# Substitutions in a nanobody designed against ribosomal protein uL23

A phenylalanine in a loop near the C-terminus was the most distinctive residue of the site on the target, large ribosomal subunit protein uL23 from the Microgenomates group.

Target sequence: MNIGDVIIAPVITEKSMKDAGRGRYTFKVANGANKPLIKQAIESKFKVKVLKIMVSLIKGKTERRGIKREEFVKTAWKKATVQLAKDQKIALFDVGGQEEKK

Starting nanobody (VHH), numbered sequentially: QVQLVESGGGLVQAGDSLRLSCAASGRTEDIQVLGWFRQAPGKERERVASIYVVLDYIDYADSVKGRFTISRDNAKRTLYLQMNTLKPEDTAVYYCAAAENNRPAYWGQGTQVTVSS

Predicted starting complex, target first:
């Protein structure tokens, strides 16, 4: 697996953005990626040091569709949350802009 | 570091389209996220659209999905926001923003968009 294909997307939710303020960052990652590969990909791509990594497999929902009523299961996806060193941040926009005092 | 200048705002009718531009200058090679924000009078600044450059990923606020399109031209160092099917509630000052790791975000001065009913 190409290291450049490991990280698919940031997970952007109210919770994940709150976690980003505490140095924890959450990403959707390739299903075939393991913790060491994900750590390496994040450190390489964002030029940061990952102190801790947690990985979860998020199950797909079962859906029914069509006249035949075949079940359609969304593909499961892998979520990775990383803890960075205290002084490091990955660039993400929060839910609101920061006001500068004048 | 990085300077951002927005243009393309104006007064339009509901249903019209506008295209905003944001010209970037200075040291831009470390920018990892580009985005558009807006602030209506008496309201908090809210995110409209973002490009996560390092991930090649685009995200939109729910209120603009299907109507607005963010894009960029790396050769011109310009970020765009195509706004279609404008509504009066889209009235706001629109800001271009850029972020890199471990530094505060850079902001433009803003461009006014006013949509009359």
């Amino acid at each position: 697996m190409n290291i450049g294909d490991v990280i698919i997307a940031p997970v952007i939710t109210e919770k994940s953005m709150k976690d980003a303020g505490r140095g924890r960052y959450t990403f959707k990652v390739a299903n075939g990626a393991n913790k060491p590969l994900i750590k390496q990909a994040i450190e390489s791509k964002f030029k940061v040091k990952v102190l801790k990594i947690m990985v979860s497999l998020i199950k797909g929902k079962t859906e029914r569709r069509g006249i035949k009523r075949e079940e359609f299961v969304k593909t499961a996806w892998k979520k990775a949350t990383v803890q960075l060193a205290k002084d490091q941040k990955i660039a993400l926009f929060d839910v609101g802009g920061q006001e500068e005092k004048k | 570091q990085v300077q951002l200048v927005e243009s393309g705002g104006g007064l339009v009718q509901a249903g019209d389209s506008l295209r905003l531009s944001c010209a970037a200058s200075g040291r831009t090679e470390d920018i990892q996220v580009l985005g558009w924000f807006r602030q209506a009078p008496g309201k908090e600044r809210e995110r409209v659209a973002s490009i996560y450059v390092v991930l090649d990923y685009i995200d939109y606020a729910d209120s603009v999905k299907g109507r607005f399109t963010i894009s960029r031209d790396n050769a011109k160092r310009t970020l765009y926001l195509q706004m279609n099917t404008l509504k009066p509630e889209d009235t706001a000052v629109y800001y271009c923003a850029a972020a890199e790791n471990n530094r505060p975000a850079y902001w433009g001065q803003g461009t006014q968009v006013t949509v009359s009913s």

That phenylalanine, target F93, lay against binder V33, F37, A97 and A99. The binder's CDR2 covered a nonpolar patch around target P10 and F46, while CDR3 met target Q88 to A91. All structures and effects were computed by comparing predicted complexes; none was measured. Each round was judged against the incumbent, the best design up to that point.

## Round 1: S50R and N102T

S50R with N102T appeared detrimental to predicted binding. In CDR2, S50 had grazed target F93; in CDR3, N102 had touched target Q88 and hydrogen-bonded to the K89 backbone. Arginine may have been too large beside the ring, but the variant could not be placed reliably.

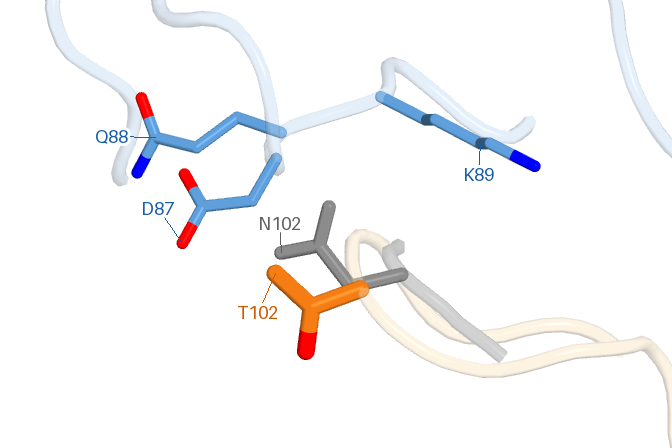
N102T near target D87, Q88 and K89, with the old side chain gray, the new one orange and target residues blue. These views use one predicted model apiece and draw its polar contacts as dashes; some don't hold up in repeat predictions, and the text doesn't count them.

## Round 2: Y57F, D59Q and N101Y

Y57F, D59Q and N101Y left the nanobody a weaker predicted binder, with an uncertain position. In CDR2, Y57 had rested on target A9 and P10, while D59 lacked a consistent partner. In CDR3, N101 had hydrogen-bonded to the target backbone at F46 and A91, where a tyrosine ring may not have fitted.

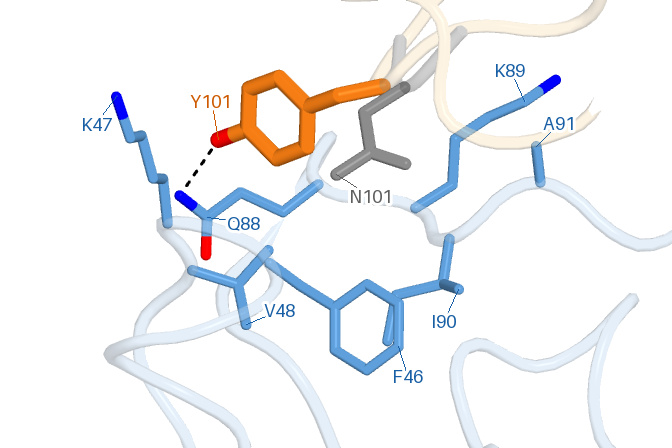
N101Y near target F46, K89, I90 and A91.

## Round 3: L34W and N102D

The change to L34W and N102D loosened the modelled hold on the target, and no dependable complex emerged. Tryptophan added bulk at a CDR1 position that had only brushed target F93. Aspartate lacked the amide donor with which N102 probably bound the target K89 backbone.

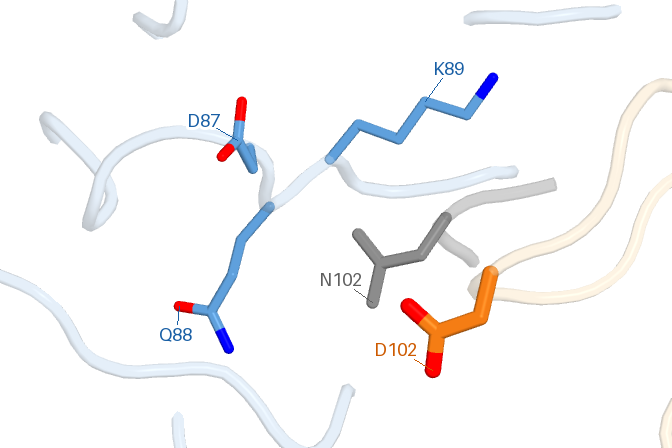
N102D near target D87, Q88 and K89.

## Round 4: V33Y and N102E

Under V33Y and N102E, the computed interface became weaker and its geometry doubtful. V33 in CDR1 had fitted against target A91 and F93, possibly leaving little room for tyrosine. Glutamate, like aspartate, could not donate a hydrogen bond to target K89.

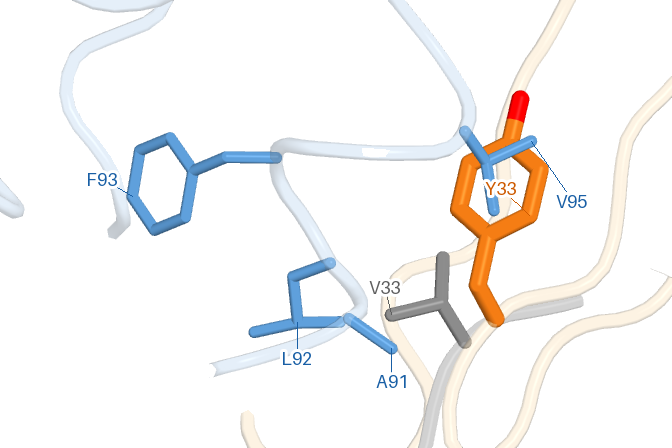
V33Y near target A91, L92, F93 and V95.

## Round 5: Y57F and A99R

In silico, Y57F with A99R raised affinity for the target. F57 kept the contacts with target A9 and P10, suggesting that the hydroxyl was dispensable. In CDR3, A99 had contacted only target F93. Arginine lay along target A91 and F93, hydrogen-bonded to the L92 backbone and formed a salt bridge with E99, its long stem and charged tip suiting a nonpolar surface with an acidic neighbour.

Elsewhere, binder Y52 gained a hydrogen bond to the target F93 backbone, binder E44 gained one to target Q98, and binder F37 reached target G97. Binder V54 lost its backbone bond to target K45. The contacts pointed to arginine as the likelier contributor, although it was never tested alone. Both substitutions were carried forward.

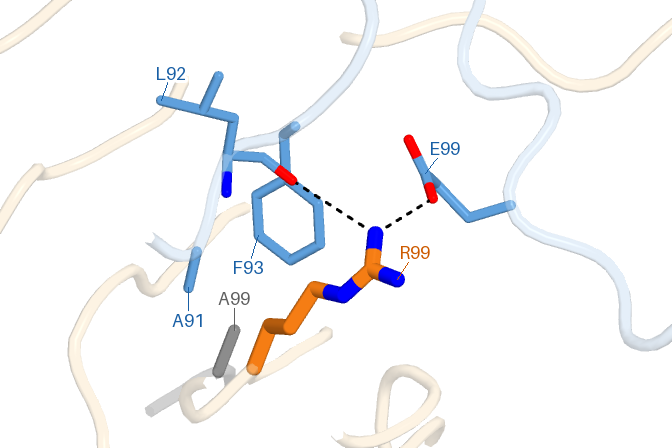
A99R near target A91, L92, F93 and E99.

## Round 6: Q32K and Y52L

Q32K with Y52L appeared to harm predicted binding. In CDR1, lysine made only glancing contact with target A91, where glutamine had packed. In CDR2, leucine kept target P10 but lost L92 and the bond to the F93 backbone, plausibly for want of tyrosine's reach and hydroxyl. Binder E44, L55 and N101 also lost contacts with target Q98, F27 and K89, respectively.

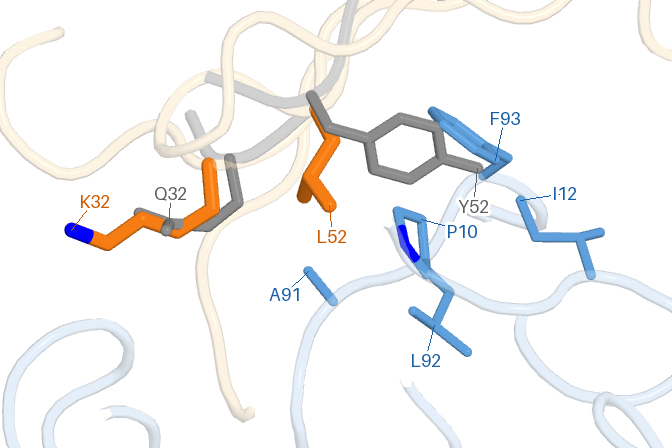
Y52L and Q32K near target P10, A91, L92 and F93.

## Round 7: Y52I and L55Y

Y52I and L55Y left the nanobody a far weaker predicted binder, without a credible placement. Isoleucine could not supply Y52's hydrogen bond. L55 in CDR2 had nestled among target I7, A9, P10, F27, K45 and F46, a largely nonpolar hollow that may have been too tight for tyrosine.

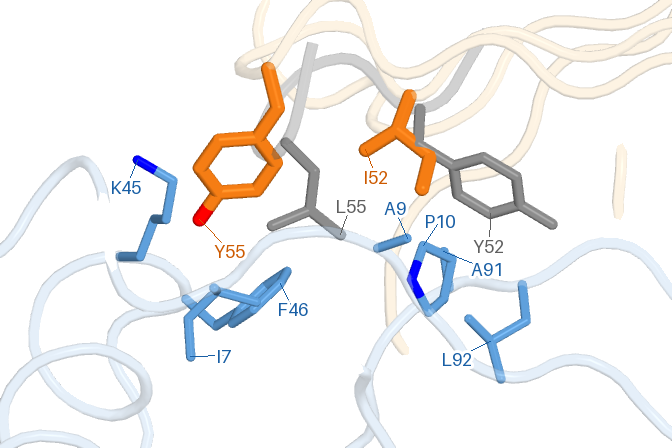
L55Y and Y52I, laid onto the incumbent's pose, near target I7, P10, F46 and L92.

## Round 8: D30S and N101S

The change to D30S and N101S tightened the modelled hold on the target. Position 30 in CDR1 made no consistent contact before or after. N101 had hydrogen-bonded to the target backbone at K89 and A91, whereas serine only skimmed K89, I90 and A91. Binder Q32 gained a bond to the target A91 backbone, perhaps because serine made room, but the contacts did not fully explain the improvement. Both substitutions joined the incumbent.

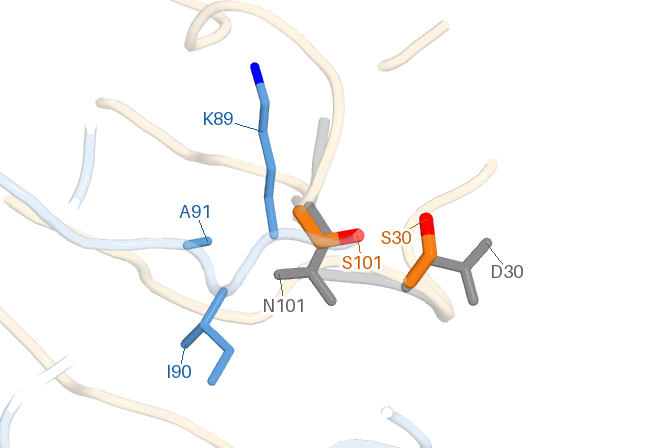
N101S and D30S, with target K89, I90 and A91.

## Round 9: Y52F and S101R

Under Y52F and S101R, the computed interface became much weaker and could not be resolved reliably. Phenylalanine lacked the hydroxyl that had bound the target F93 backbone. Arginine put bulk and positive charge near target K89, so either substitution could have been responsible.

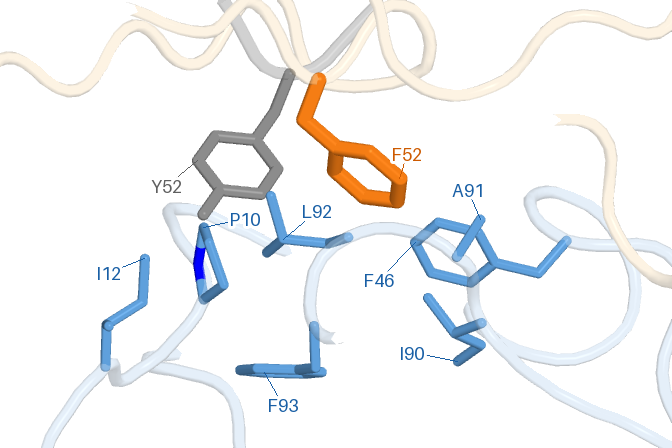
Y52F near target P10, I12, L92 and F93.

## Round 10: V33P and S101H

In silico, V33P with S101H sharply lowered affinity, leaving the binding mode uncertain. Proline may have distorted CDR1 where valine had contacted target A91, L92 and F93. Histidine, like tyrosine and arginine earlier, may have crowded the space beside target K89 to A91.

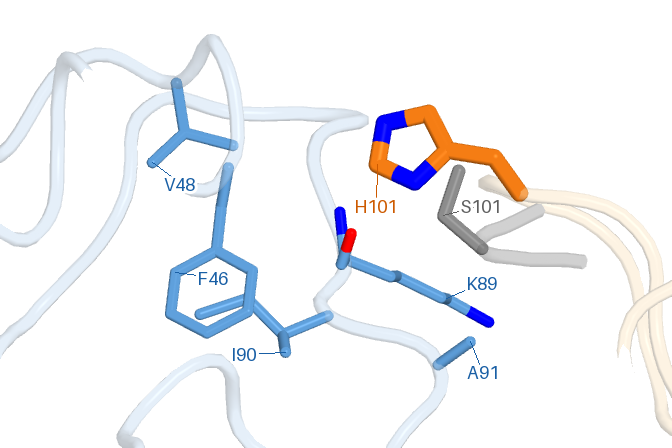
S101H near target F46, K89, I90 and A91.

## Round 11: Q32L, P104Y and A105I

Q32L, P104Y and A105I together appeared highly detrimental to predicted binding, and gave no trustworthy complex. Leucine could not reproduce Q32's hydrogen bond to target A91. In CDR3, P104 had touched target K102, and A105 had grazed target F93 and E99; larger residues may have reshaped the loop.

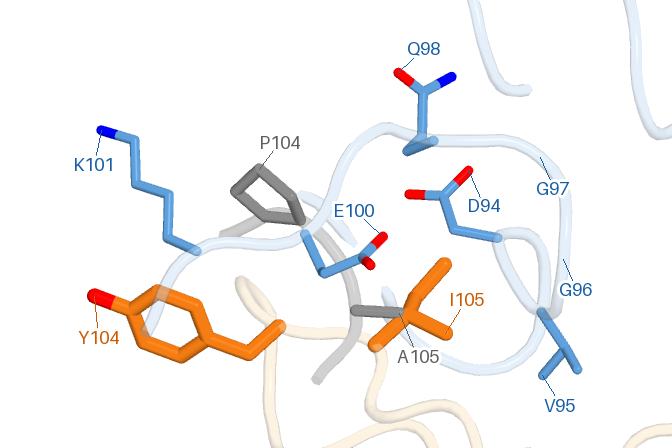
A105I and P104Y near target D94 to Q98, E100 and K101.

## Round 12: V33L and V54M

V33L and V54M left the nanobody a much weaker predicted binder. L33 kept valine's contacts with target A91, L92 and F93. In CDR2, M54 kept target K45 and F46 and restored the backbone bond to K45. Binder Y52, however, lost its bond to the target F93 backbone. The longer side chains may have nudged that loop, though the contacts hardly accounted for so large a decline.

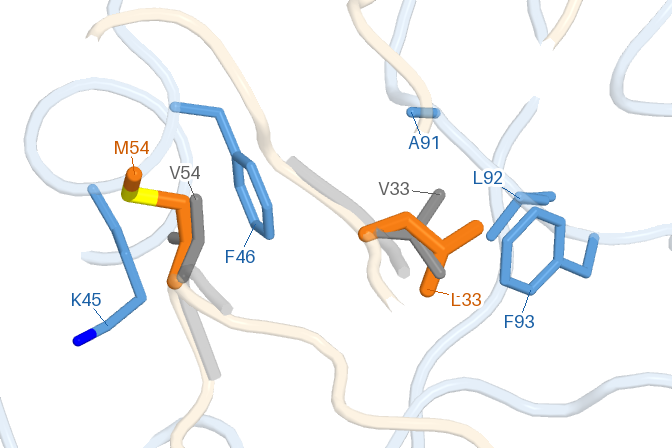
V33L and V54M near target K45, F46, A91, L92 and F93.

## Round 13: F57I and N102G

The change to F57I and N102G greatly loosened the modelled hold and shifted the binder on the target. Isoleucine lost the ring's contacts with target A9 and P10, and binder L55 lost the same partners. Glycine gave up N102's by now marginal contacts with target D87 and K89. A flat ring at position 57 may have helped seat CDR2.

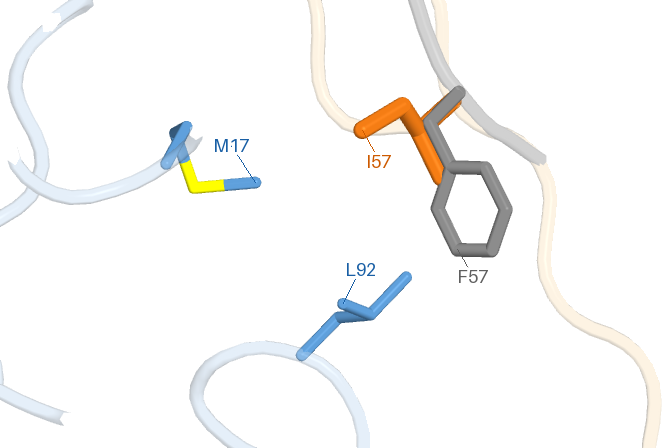
F57I, with the old binder laid onto the new pose, near target M17 and L92.

## Round 14: S50M and N102T

Under S50M and N102T, the computed interface became far weaker, with no convincing arrangement. Methionine, like arginine, may have been too long beside target F93. Threonine could have altered the CDR3 conformation, but N102's faint contacts with the target explained little.

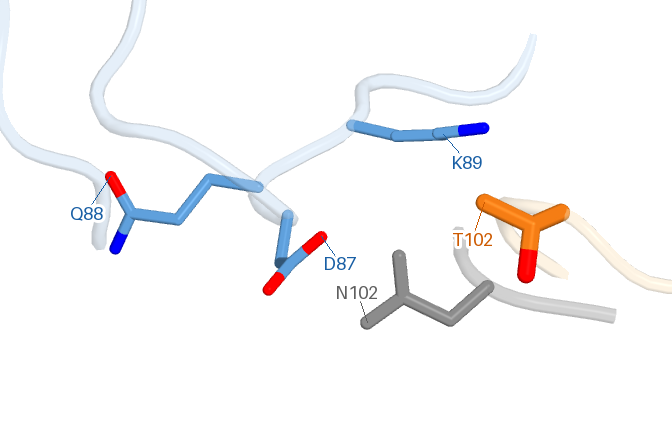
N102T near target D87, Q88 and K89.

## Round 15: S50G and S101G

In silico, S50G with S101G lowered affinity steeply, and the binder's position became unclear. The serines had only brushed target F93 and K89 to A91, respectively, so added backbone flexibility seemed a likelier cause than lost contact.

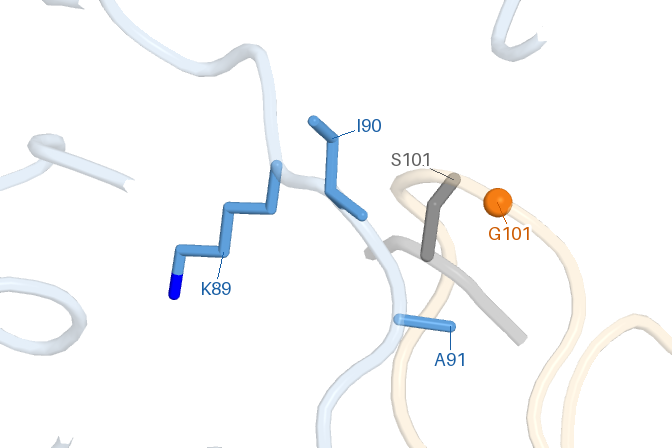
S101G near target K89, I90 and A91.

## Round 16: L34F, Y52I and L55F

L34F, Y52I and L55F appeared very damaging to predicted binding, yielding no reliable structure. Y52's hydroxyl was again removed, while rings replaced L34 at the edge of target F93 and L55 in the hollow by target F27 and F46. Nonpolar character alone did not seem sufficient.

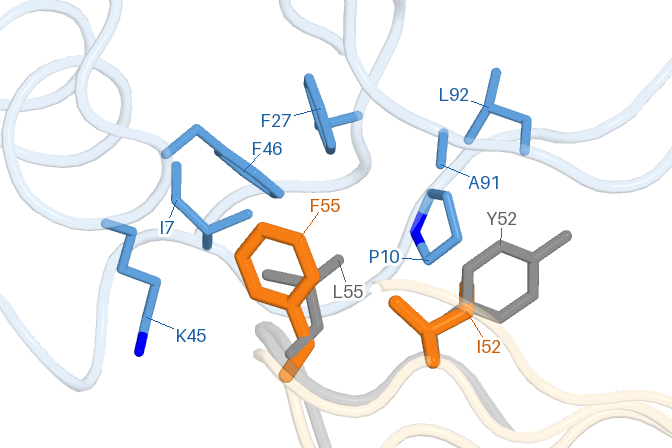
L55F and Y52I, laid onto the incumbent's pose, near target P10, F27, F46 and L92.

## Round 17: S50V, V53I and A105P

S50V, V53I and A105P left the nanobody a stronger predicted binder. V50, like serine, only grazed target F93, and position 53 in CDR2 remained without a consistent partner. P105 packed against target F93, which alanine had merely brushed, and may also have stiffened CDR3.

The binder's framework engaged more of the target's tail: F37 reached target G96, R45 hydrogen-bonded to the G96 backbone, and R47 made a backbone-to-backbone bond with target V95. Binder V33 lost contact with target L92. All three substitutions were kept, their separate contributions unresolved.

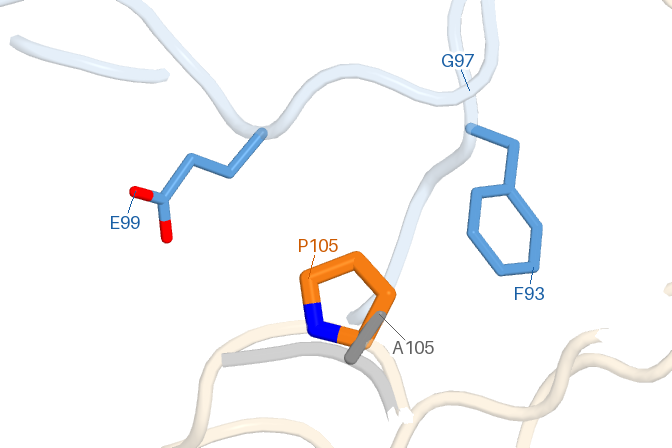
A105P near target F93, G97 and E99.

## The resulting design and the target's preferences

The best design carried D30S, S50V, V53I, Y57F, A99R, N101S and A105P. Its predicted binding was far better than that of the starting nanobody, and its interface was modelled with moderate confidence.

Final sequence: QVQLVESGGGLVQAGDSLRLSCAASGRTESIQVLGWFRQAPGKERERVAVIYIVLDFIDYADSVKGRFTISRDNAKRTLYLQMNTLKPEDTAVYYCAARESNRPPYWGQGTQVTVSS

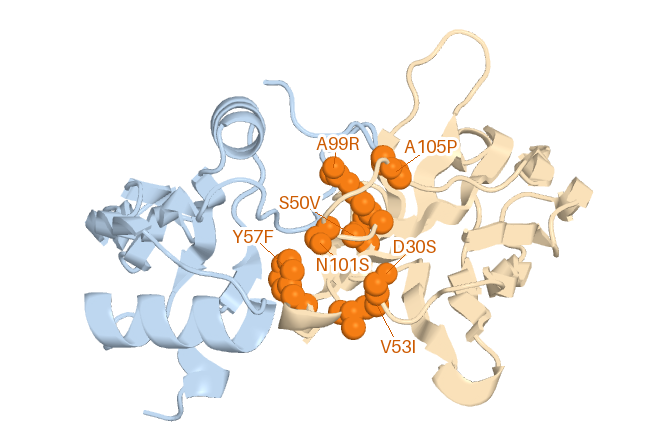
The final complex, with the target pale blue, the binder pale orange and side chains that differ from the start as orange spheres.

The predictions favored enclosing target F93 with nonpolar binder residues: V33, F37, A97 and P105, together with the stem of R99. That arginine also reached the target's acidic tail, pairing with E100 in the final model. On the patch around target P10 and F46, they favored binder V54, L55 and an aromatic ring at 57.

The exposed backbone of target A91 to G96 suited hydrogen-bonding partners: binder Q32, R99, the hydroxyl of Y52, and framework R45 and R47. Compact side chains were favored at binder positions 50 and 101, specifically valine and serine.

Because substitutions always came in groups, the cautions remained inferences. The predictions disfavored replacing binder Q32, V33, Y52 or N102, placing rings at 34 or 55, and using either long, bulky residues or glycine at 50 and 101.